Biochemist: The target is the arsenate reductase ArsC from Gammaproteobacteria: MMTKKILFLCTGNSCRSQMAHGWANALKLPEFEFYSAGIERHGINPHAVKVMLEAGVDISDHQSQLLSEFDNIEFDLIFSVCDKASKTCPNNIGSAKMICHQFDDPPALALNITDPERQLDCYRAVRDQIQQWISQLPRQLAGI

The starting minibinder is: MENVKLSKEVIKRFVEFLKNKYGFPDPETVLEFVERKLSKKKRNITLEEIAEVFVDAVLGIIGYGYSYEEVYEEIKEELEKYLQ

Predicted structure:
């Protein structure tokens, strides 16, 4: 059986696309392979790792990767999870269908917050919104 | 390839250095991330592999306006000083 390759794309592949990647892997859908990438390489956000771990999903082994690192992979579907990635449609995504489902940027939400727990709450809110969205993913994938 | 020995105390001091240099408010979350990521690495890790872990953590928080390569070289160079 040939697996379908699904990509979560955002600007830096540090937070939102990593959360989506982690939640999608947690669905344990063997007919799919999930990937994440960014237009830029920003590293992986430790706050994103922490809040995902609180929810039982360990993404600490994930890496921030450029979309260009996947030139040898033909994706069946690409989810753009941030506004900049949607507007900067990469030229080399092939014939993959792109679906936009944007989320707030946790670092931006936390920008002027100095209390660590309040900063984490910004990440928790977006983590949970992404979880809710990913929980509905099997219905979206049923049409591919 | 050089194998590097890293104590928890060295890691903690280096995270505090990174906090002061790059201006992030939560060094404990960064420390937890680094310790977890390094604990999953093979026993004989290289300086370059360790530097990548720290670059990941820093850029993941501060990202915008920084070059991965530039930050990597800065972190690697400074990390060498802590291992001497």
């Amino acid at each position: 059986m040939m697996t379908k390759k699904i990509l979560f794309l955002c600007t830096g592949n540090s937070c939102r696309s990593q959360m989506a990647h982690g939640w999608a892997n947690a669905l344990k859908l063997p007919e799919f392979e999930f990937y994440s990438a960014g237009i830029e390489r920003h590293g992986i956000n430790p706050h994103a790792v922490k809040v995902m771990l609180e929810a039982g999903v360990d993404i600490s082994d994930h890496q921030s990767q450029l979309l260009s690192e996947f030139d040898n992979i033909e994706f069946d579907l690409i989810f753009s999870v941030c506004d900049k990635a949607s507007k900067t449609c990469p030229n080399n995504i092939g014939s993959a269908k792109m679906i936009c489902h944007q989320f707030d940027d946790p670092p931006a939400l936390a920008l002027n917050i100095t209390d660590p727990e309040r900063q984490l709450d910004c990440y928790r809110a977006v983590r949970d919104q992404i979880q809710q969205w990913i929980s509905q993913l099997p219905r979206q994938l049923a049409g591919i | 390839m050089e194998n590097v020995k890293l104590s928890k105390e060295v890691i903690k001091r280096f995270v505090e250095f990174l906090k002061n240099k790059y201006g992030f408010p939560d060094p404990e979350t960064v420390l937890e991330f680094v310790e977890r990521k390094l604990s999953k690495k093979k026993r004989n890790i290289t300086l370059e592999e360790i530097a990548e872990v720290f670059v990941d953590a820093v850029l993941g928080i501060i990202g915008y306006g920084y070059s991965y390569e530039e930050v990597y070289e800065e972190i690697k160079e400074e990390l060498e000083k802590y291992l001497q």

Structural biologist: Every structure and binding outcome here is computed, not measured.

Biochemist: In the first round, would the binder mutation K40G help or hurt?

Structural biologist: It is predicted to hurt. K40, on helix 2, forms salt bridges with the target's D58 and D61 and a hydrogen bond to its S60. Glycine has no side chain to reach this acidic loop, so the starting design stays.

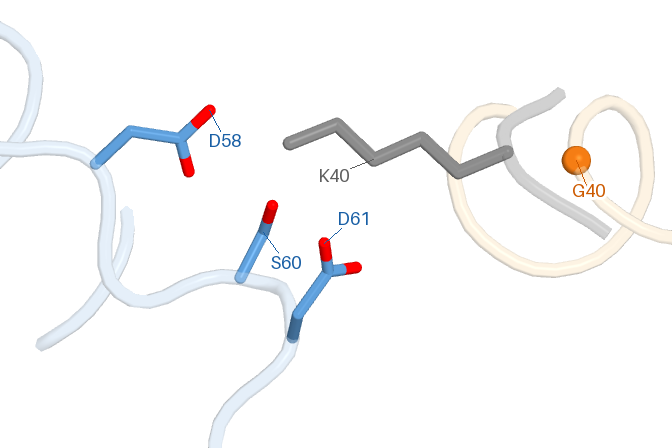
K40G beside target D58, S60 and D61, with the old side chain gray, the new orange and target residues blue. Here and below, any dashes link polar atoms that lie close in one sampled model; the text goes by what most predictions agree on, which may be fewer bonds.

Biochemist: Say whether Y68W hurts or helps.

Structural biologist: It helps in the model, becoming the best design so far. Both rings pack against target R41 from helix 4, but tryptophan's broader face probably suits arginine better. Elsewhere, binder R36 gains a hydrogen bond to target S60, while binder G60 trades one with target H42 for one with S14.

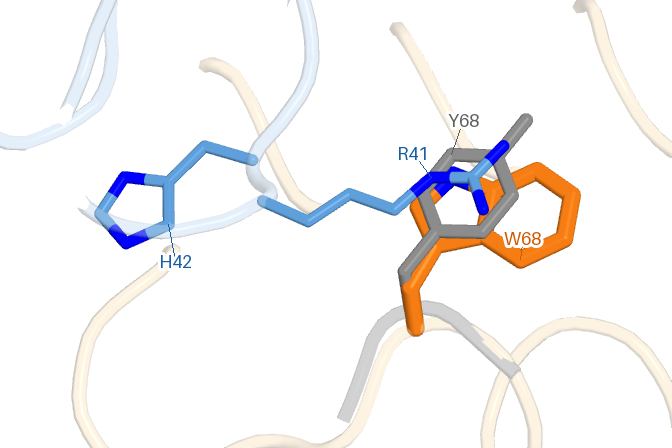
Y68W with target R41 and H42.

Biochemist: What is the expected effect of W68D?

Structural biologist: Weaker binding is expected. Aspartate forms a salt bridge with target R41, but that exposed charge pair apparently cannot replace aromatic packing. We keep W68.

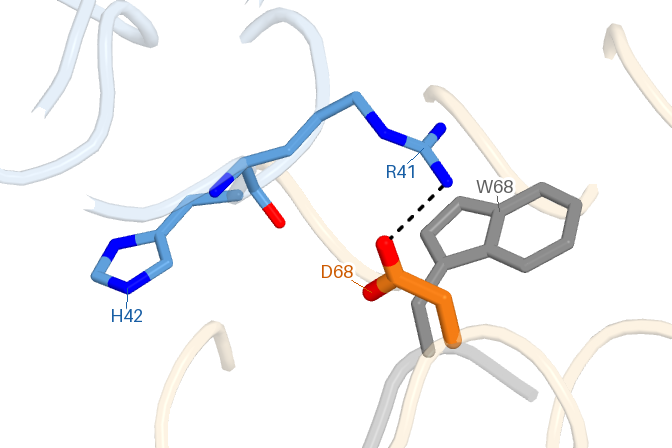
W68D with target R41 and H42.

Biochemist: Evaluate the effect of G60S on affinity.

Structural biologist: Predicted affinity decreases. This helix 3 glycine hydrogen-bonds through its backbone to target S14 and N45. Serine touches target H42 and N45, bonding to both, but loses S14. Despite its new contacts, a side chain may crowd this close approach.

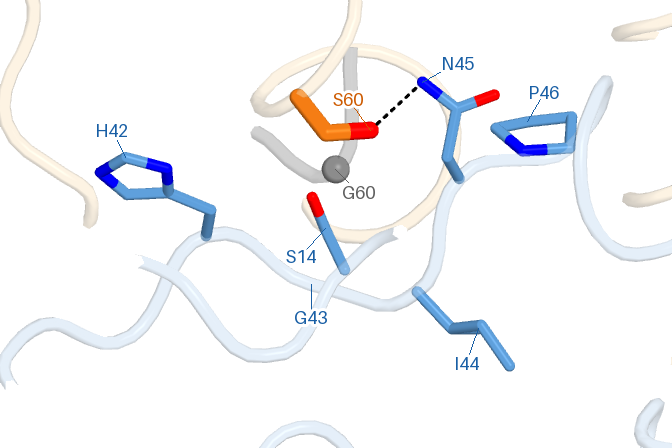
G60S with target S14, H42, I44 and N45.

Biochemist: Would P25V help or hurt?

Structural biologist: It should help, by the prediction, and is carried forward with W68. In this binder loop, proline rests on target Q119 alone, while valine also reaches T114 and P116. The wider packing plausibly explains the gain.

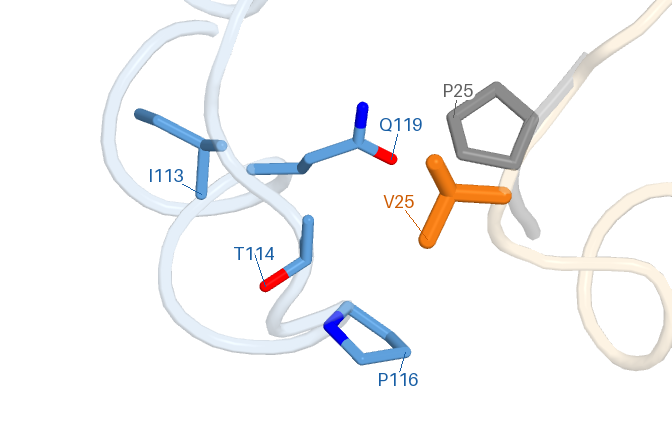
P25V with target T114, P116 and Q119.

Biochemist: Does R36E hurt or help?

Structural biologist: It hurts badly in the model. From helix 2, R36 makes a salt bridge with target D58 and a hydrogen bond to target S60. Glutamate holds neither, and the acidic loop probably repels it.

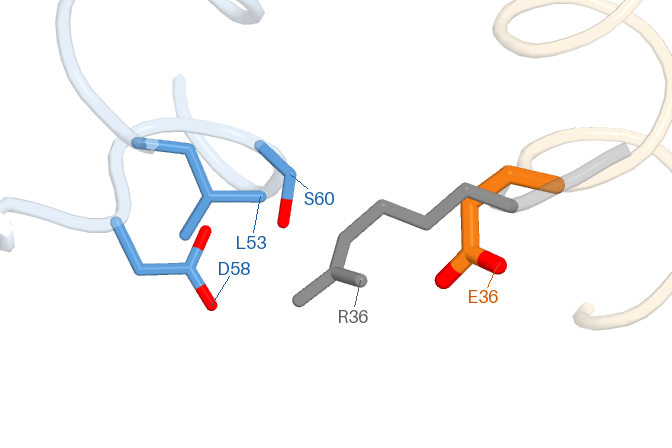
R36E with target L53, D58 and S60.

Biochemist: What should we expect from G60N?

Structural biologist: Much weaker predicted binding. Glycine's backbone bond to target N45 gives way to packing there and a hydrogen bond to target S14, while binder I61 slips off target P46. As with serine, I infer that there is too little room.

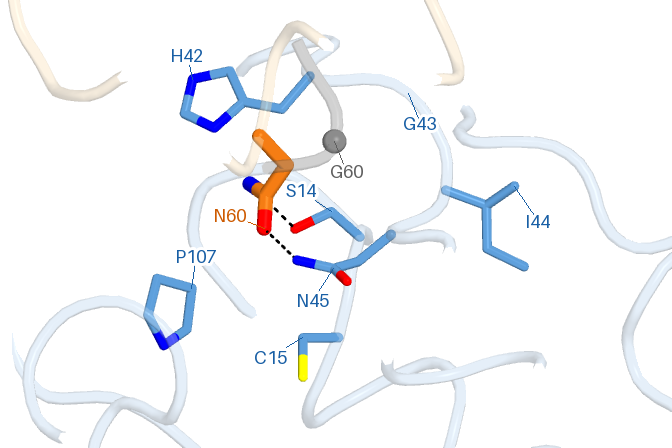
G60N with target S14, H42, I44 and N45.

Biochemist: How does K37P affect affinity?

Structural biologist: Predicted affinity falls sharply. K37 hydrogen-bonds to the backbone of target S60. With proline, the binder cannot be placed reliably, so its contacts are unknown. Proline cannot donate that bond and may also distort helix 2.

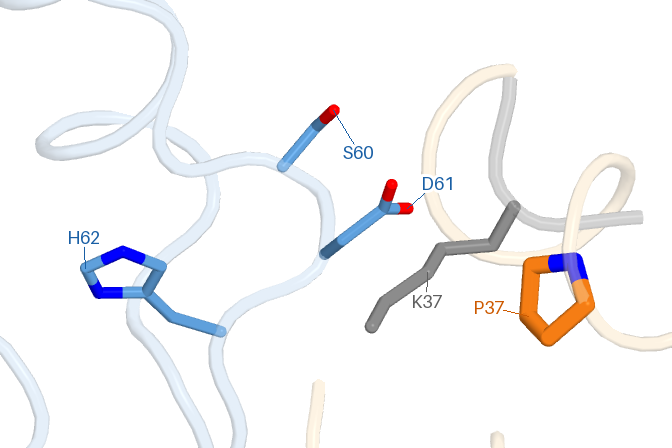
K37P with target S60, D61 and H62.

Biochemist: Would K37E help or hurt?

Structural biologist: It is predicted to hurt, though less than proline. Glutamate suits a helix but only grazes target S60, and binder K40 takes over the backbone bond. Both substitutions suggest that position 37 needs a hydrogen-bond donor.

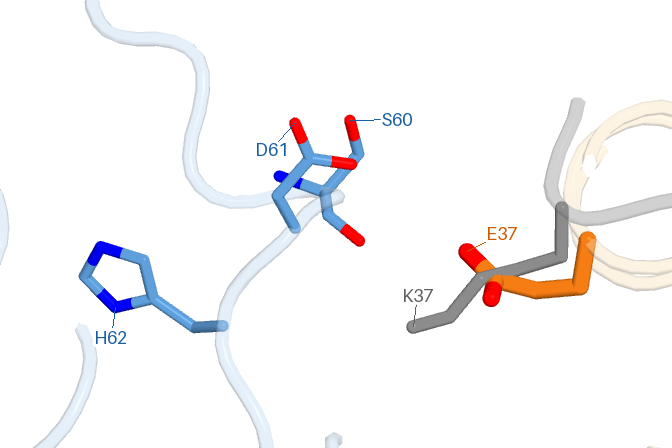
K37E with target S60, D61 and H62.

Biochemist: Tell me whether I61T hurts or helps.

Structural biologist: It hurts, according to the model. I61 on helix 3 packs against target P46 and H47. The smaller, more polar threonine only brushes them and N45, probably leaving that surface poorly covered.

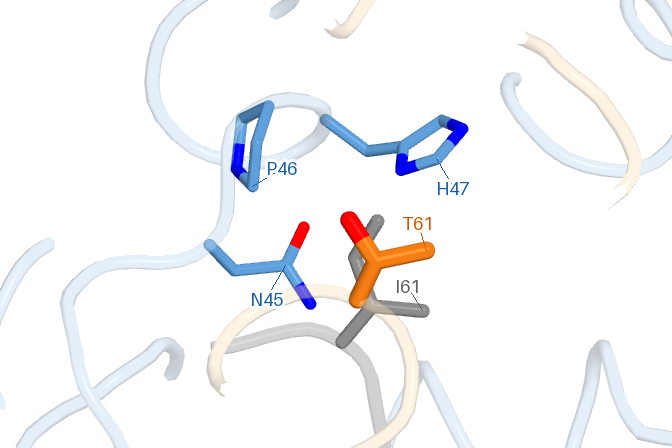
I61T with target N45, P46 and H47.

Biochemist: What is A57N expected to do?

Structural biologist: It is expected to diminish binding greatly. A57 on helix 3 lightly touches target I44 and P46, and asparagine leaves the binder's position uncertain. Perhaps a larger polar group cannot fit against these nonpolar residues.

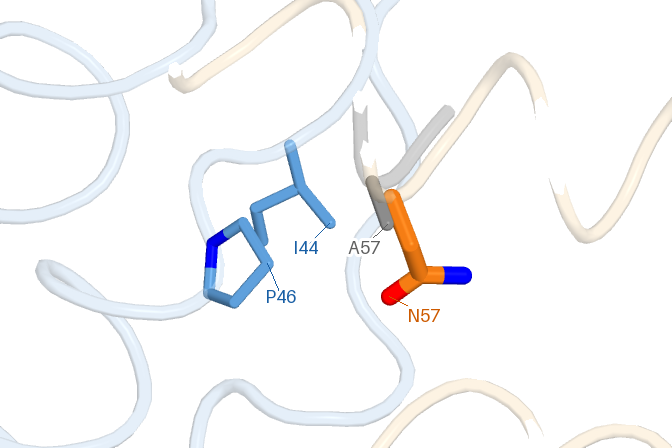
A57N with target I44 and P46.

Biochemist: Evaluate V30Y for me.

Structural biologist: Computed affinity drops steeply. Valine and tyrosine both just skim target P46, so the direct contact explains little. Binder R36 loses its hydrogen bond to target S60, and binder K40 its packing on target D61, hinting that the bulky ring shifts helix 2.

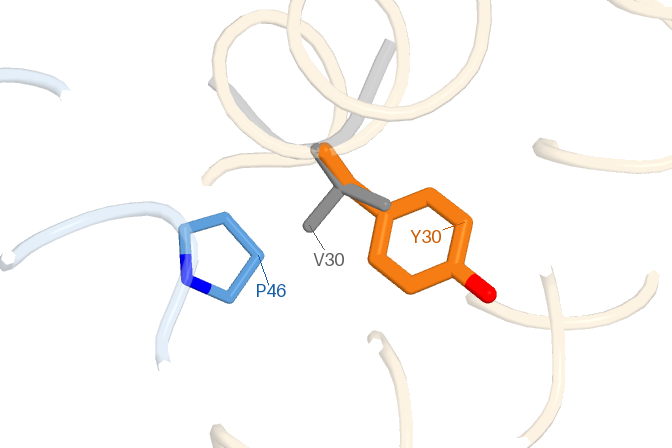
V30Y with target P46.

Biochemist: Would I61F help or hurt?

Structural biologist: It is predicted to hurt a great deal. Phenylalanine still packs on target P46 and H47, though binder V25 loses target Q119. Those contacts hardly account for so large a loss. Taken with threonine, it suggests that isoleucine's size and shape matter.

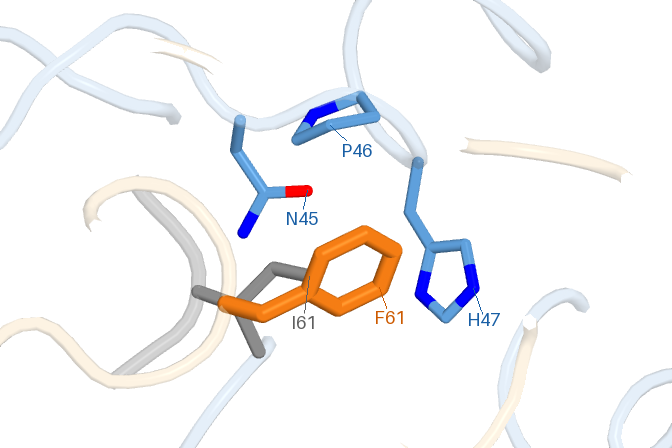
I61F with target N45, P46 and H47.

Biochemist: Say whether L59M hurts or helps.

Structural biologist: It helps in the prediction, joining V25 and W68 in the best design so far. Both side chains pack on target H42 from helix 3, but flexible methionine may settle more easily. Binder E69 also gains a salt bridge with target R41, and binder R36 packs on target S60.

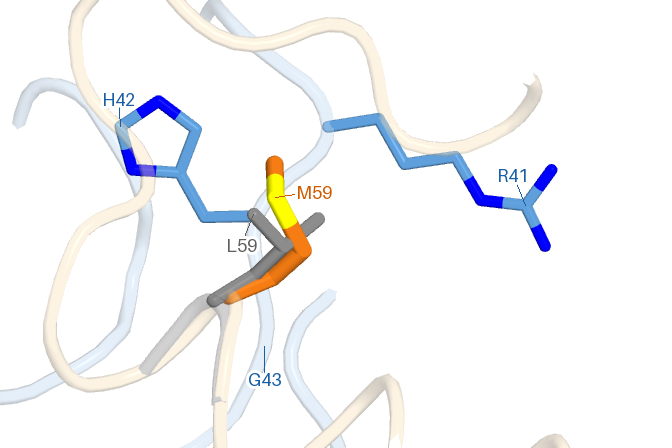
L59M with target R41, H42 and G43.

Biochemist: What is the expected effect of S67T?

Structural biologist: Binding is expected to weaken. Neither residue keeps contact with the target from this loop, but binder E69 loses its salt bridge with target R41. The extra methyl group may disturb the start of helix 4.

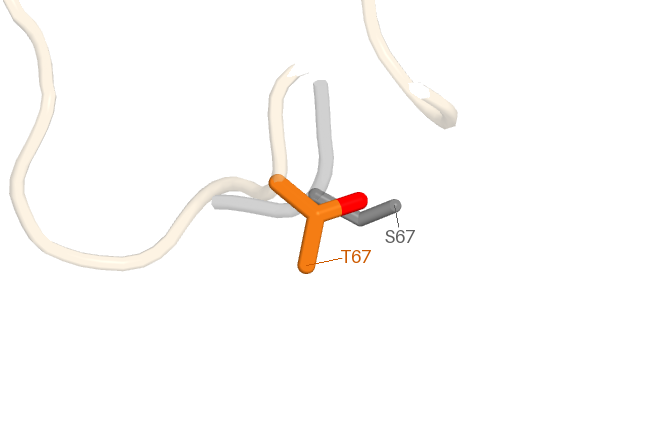
S67T, with no target residue close enough to be drawn.

Biochemist: Evaluate the effect of Y64E on affinity.

Structural biologist: There is no discernible effect on predicted affinity. This loop position exchanges packing on target H42 for a salt bridge with target K84, apparently an even trade. Y64 stays.

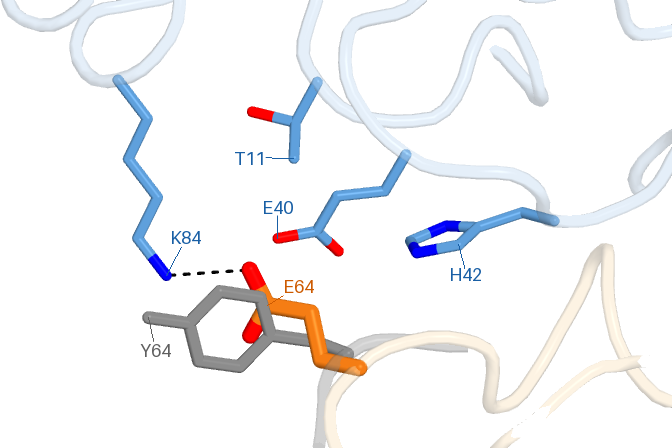
Y64E with target T11, E40, H42 and K84.

Biochemist: Which design is best overall?

Structural biologist: The one combining P25V, L59M and Y68W, predicted to bind far better than the start, with a confidently modelled interface: MENVKLSKEVIKRFVEFLKNKYGFVDPETVLEFVERKLSKKKRNITLEEIAEVFVDAVMGIIGYGYSWEEVYEEIKEELEKYLQ

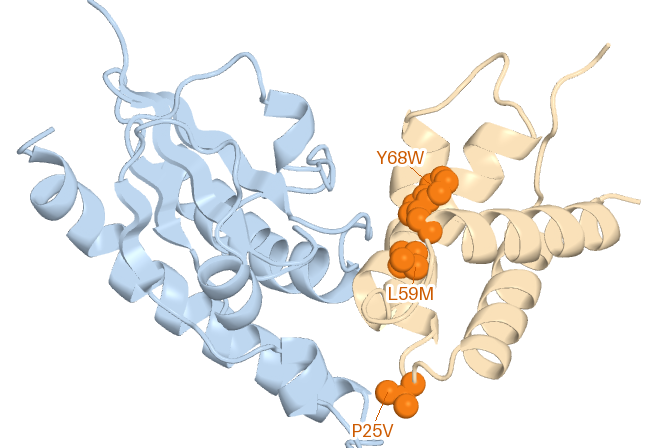
The final complex, with the target pale blue, the binder pale orange and side chains that differ from the start as orange spheres.

Biochemist: So what does this target want from a binder?

Structural biologist: The predictions favor positive, hydrogen-bonding side chains at binder positions 36, 37 and 40, facing the target's D58, S60 and D61. They also favor a close nonpolar fit around target P46, where binder T29, F33, A57 and I61 pack. Binder G60 is best left without a side chain, its backbone bonding to target N45, beside the backbone bond from binder D56 to target I44.

Around that center, they favor valine at binder position 25 against target Q119, methionine at 59 against target H42, and tryptophan at 68 against target R41, which also pairs with binder E69. Position 64 tolerates either tyrosine or glutamate.

The models argue against acids at 36, 37 or 68, proline at 37, glycine at 40, added bulk at 30, 57, 60 or 61, and threonine at 61 or 67. A new salt bridge or hydrogen bond is not enough on its own to improve predicted binding.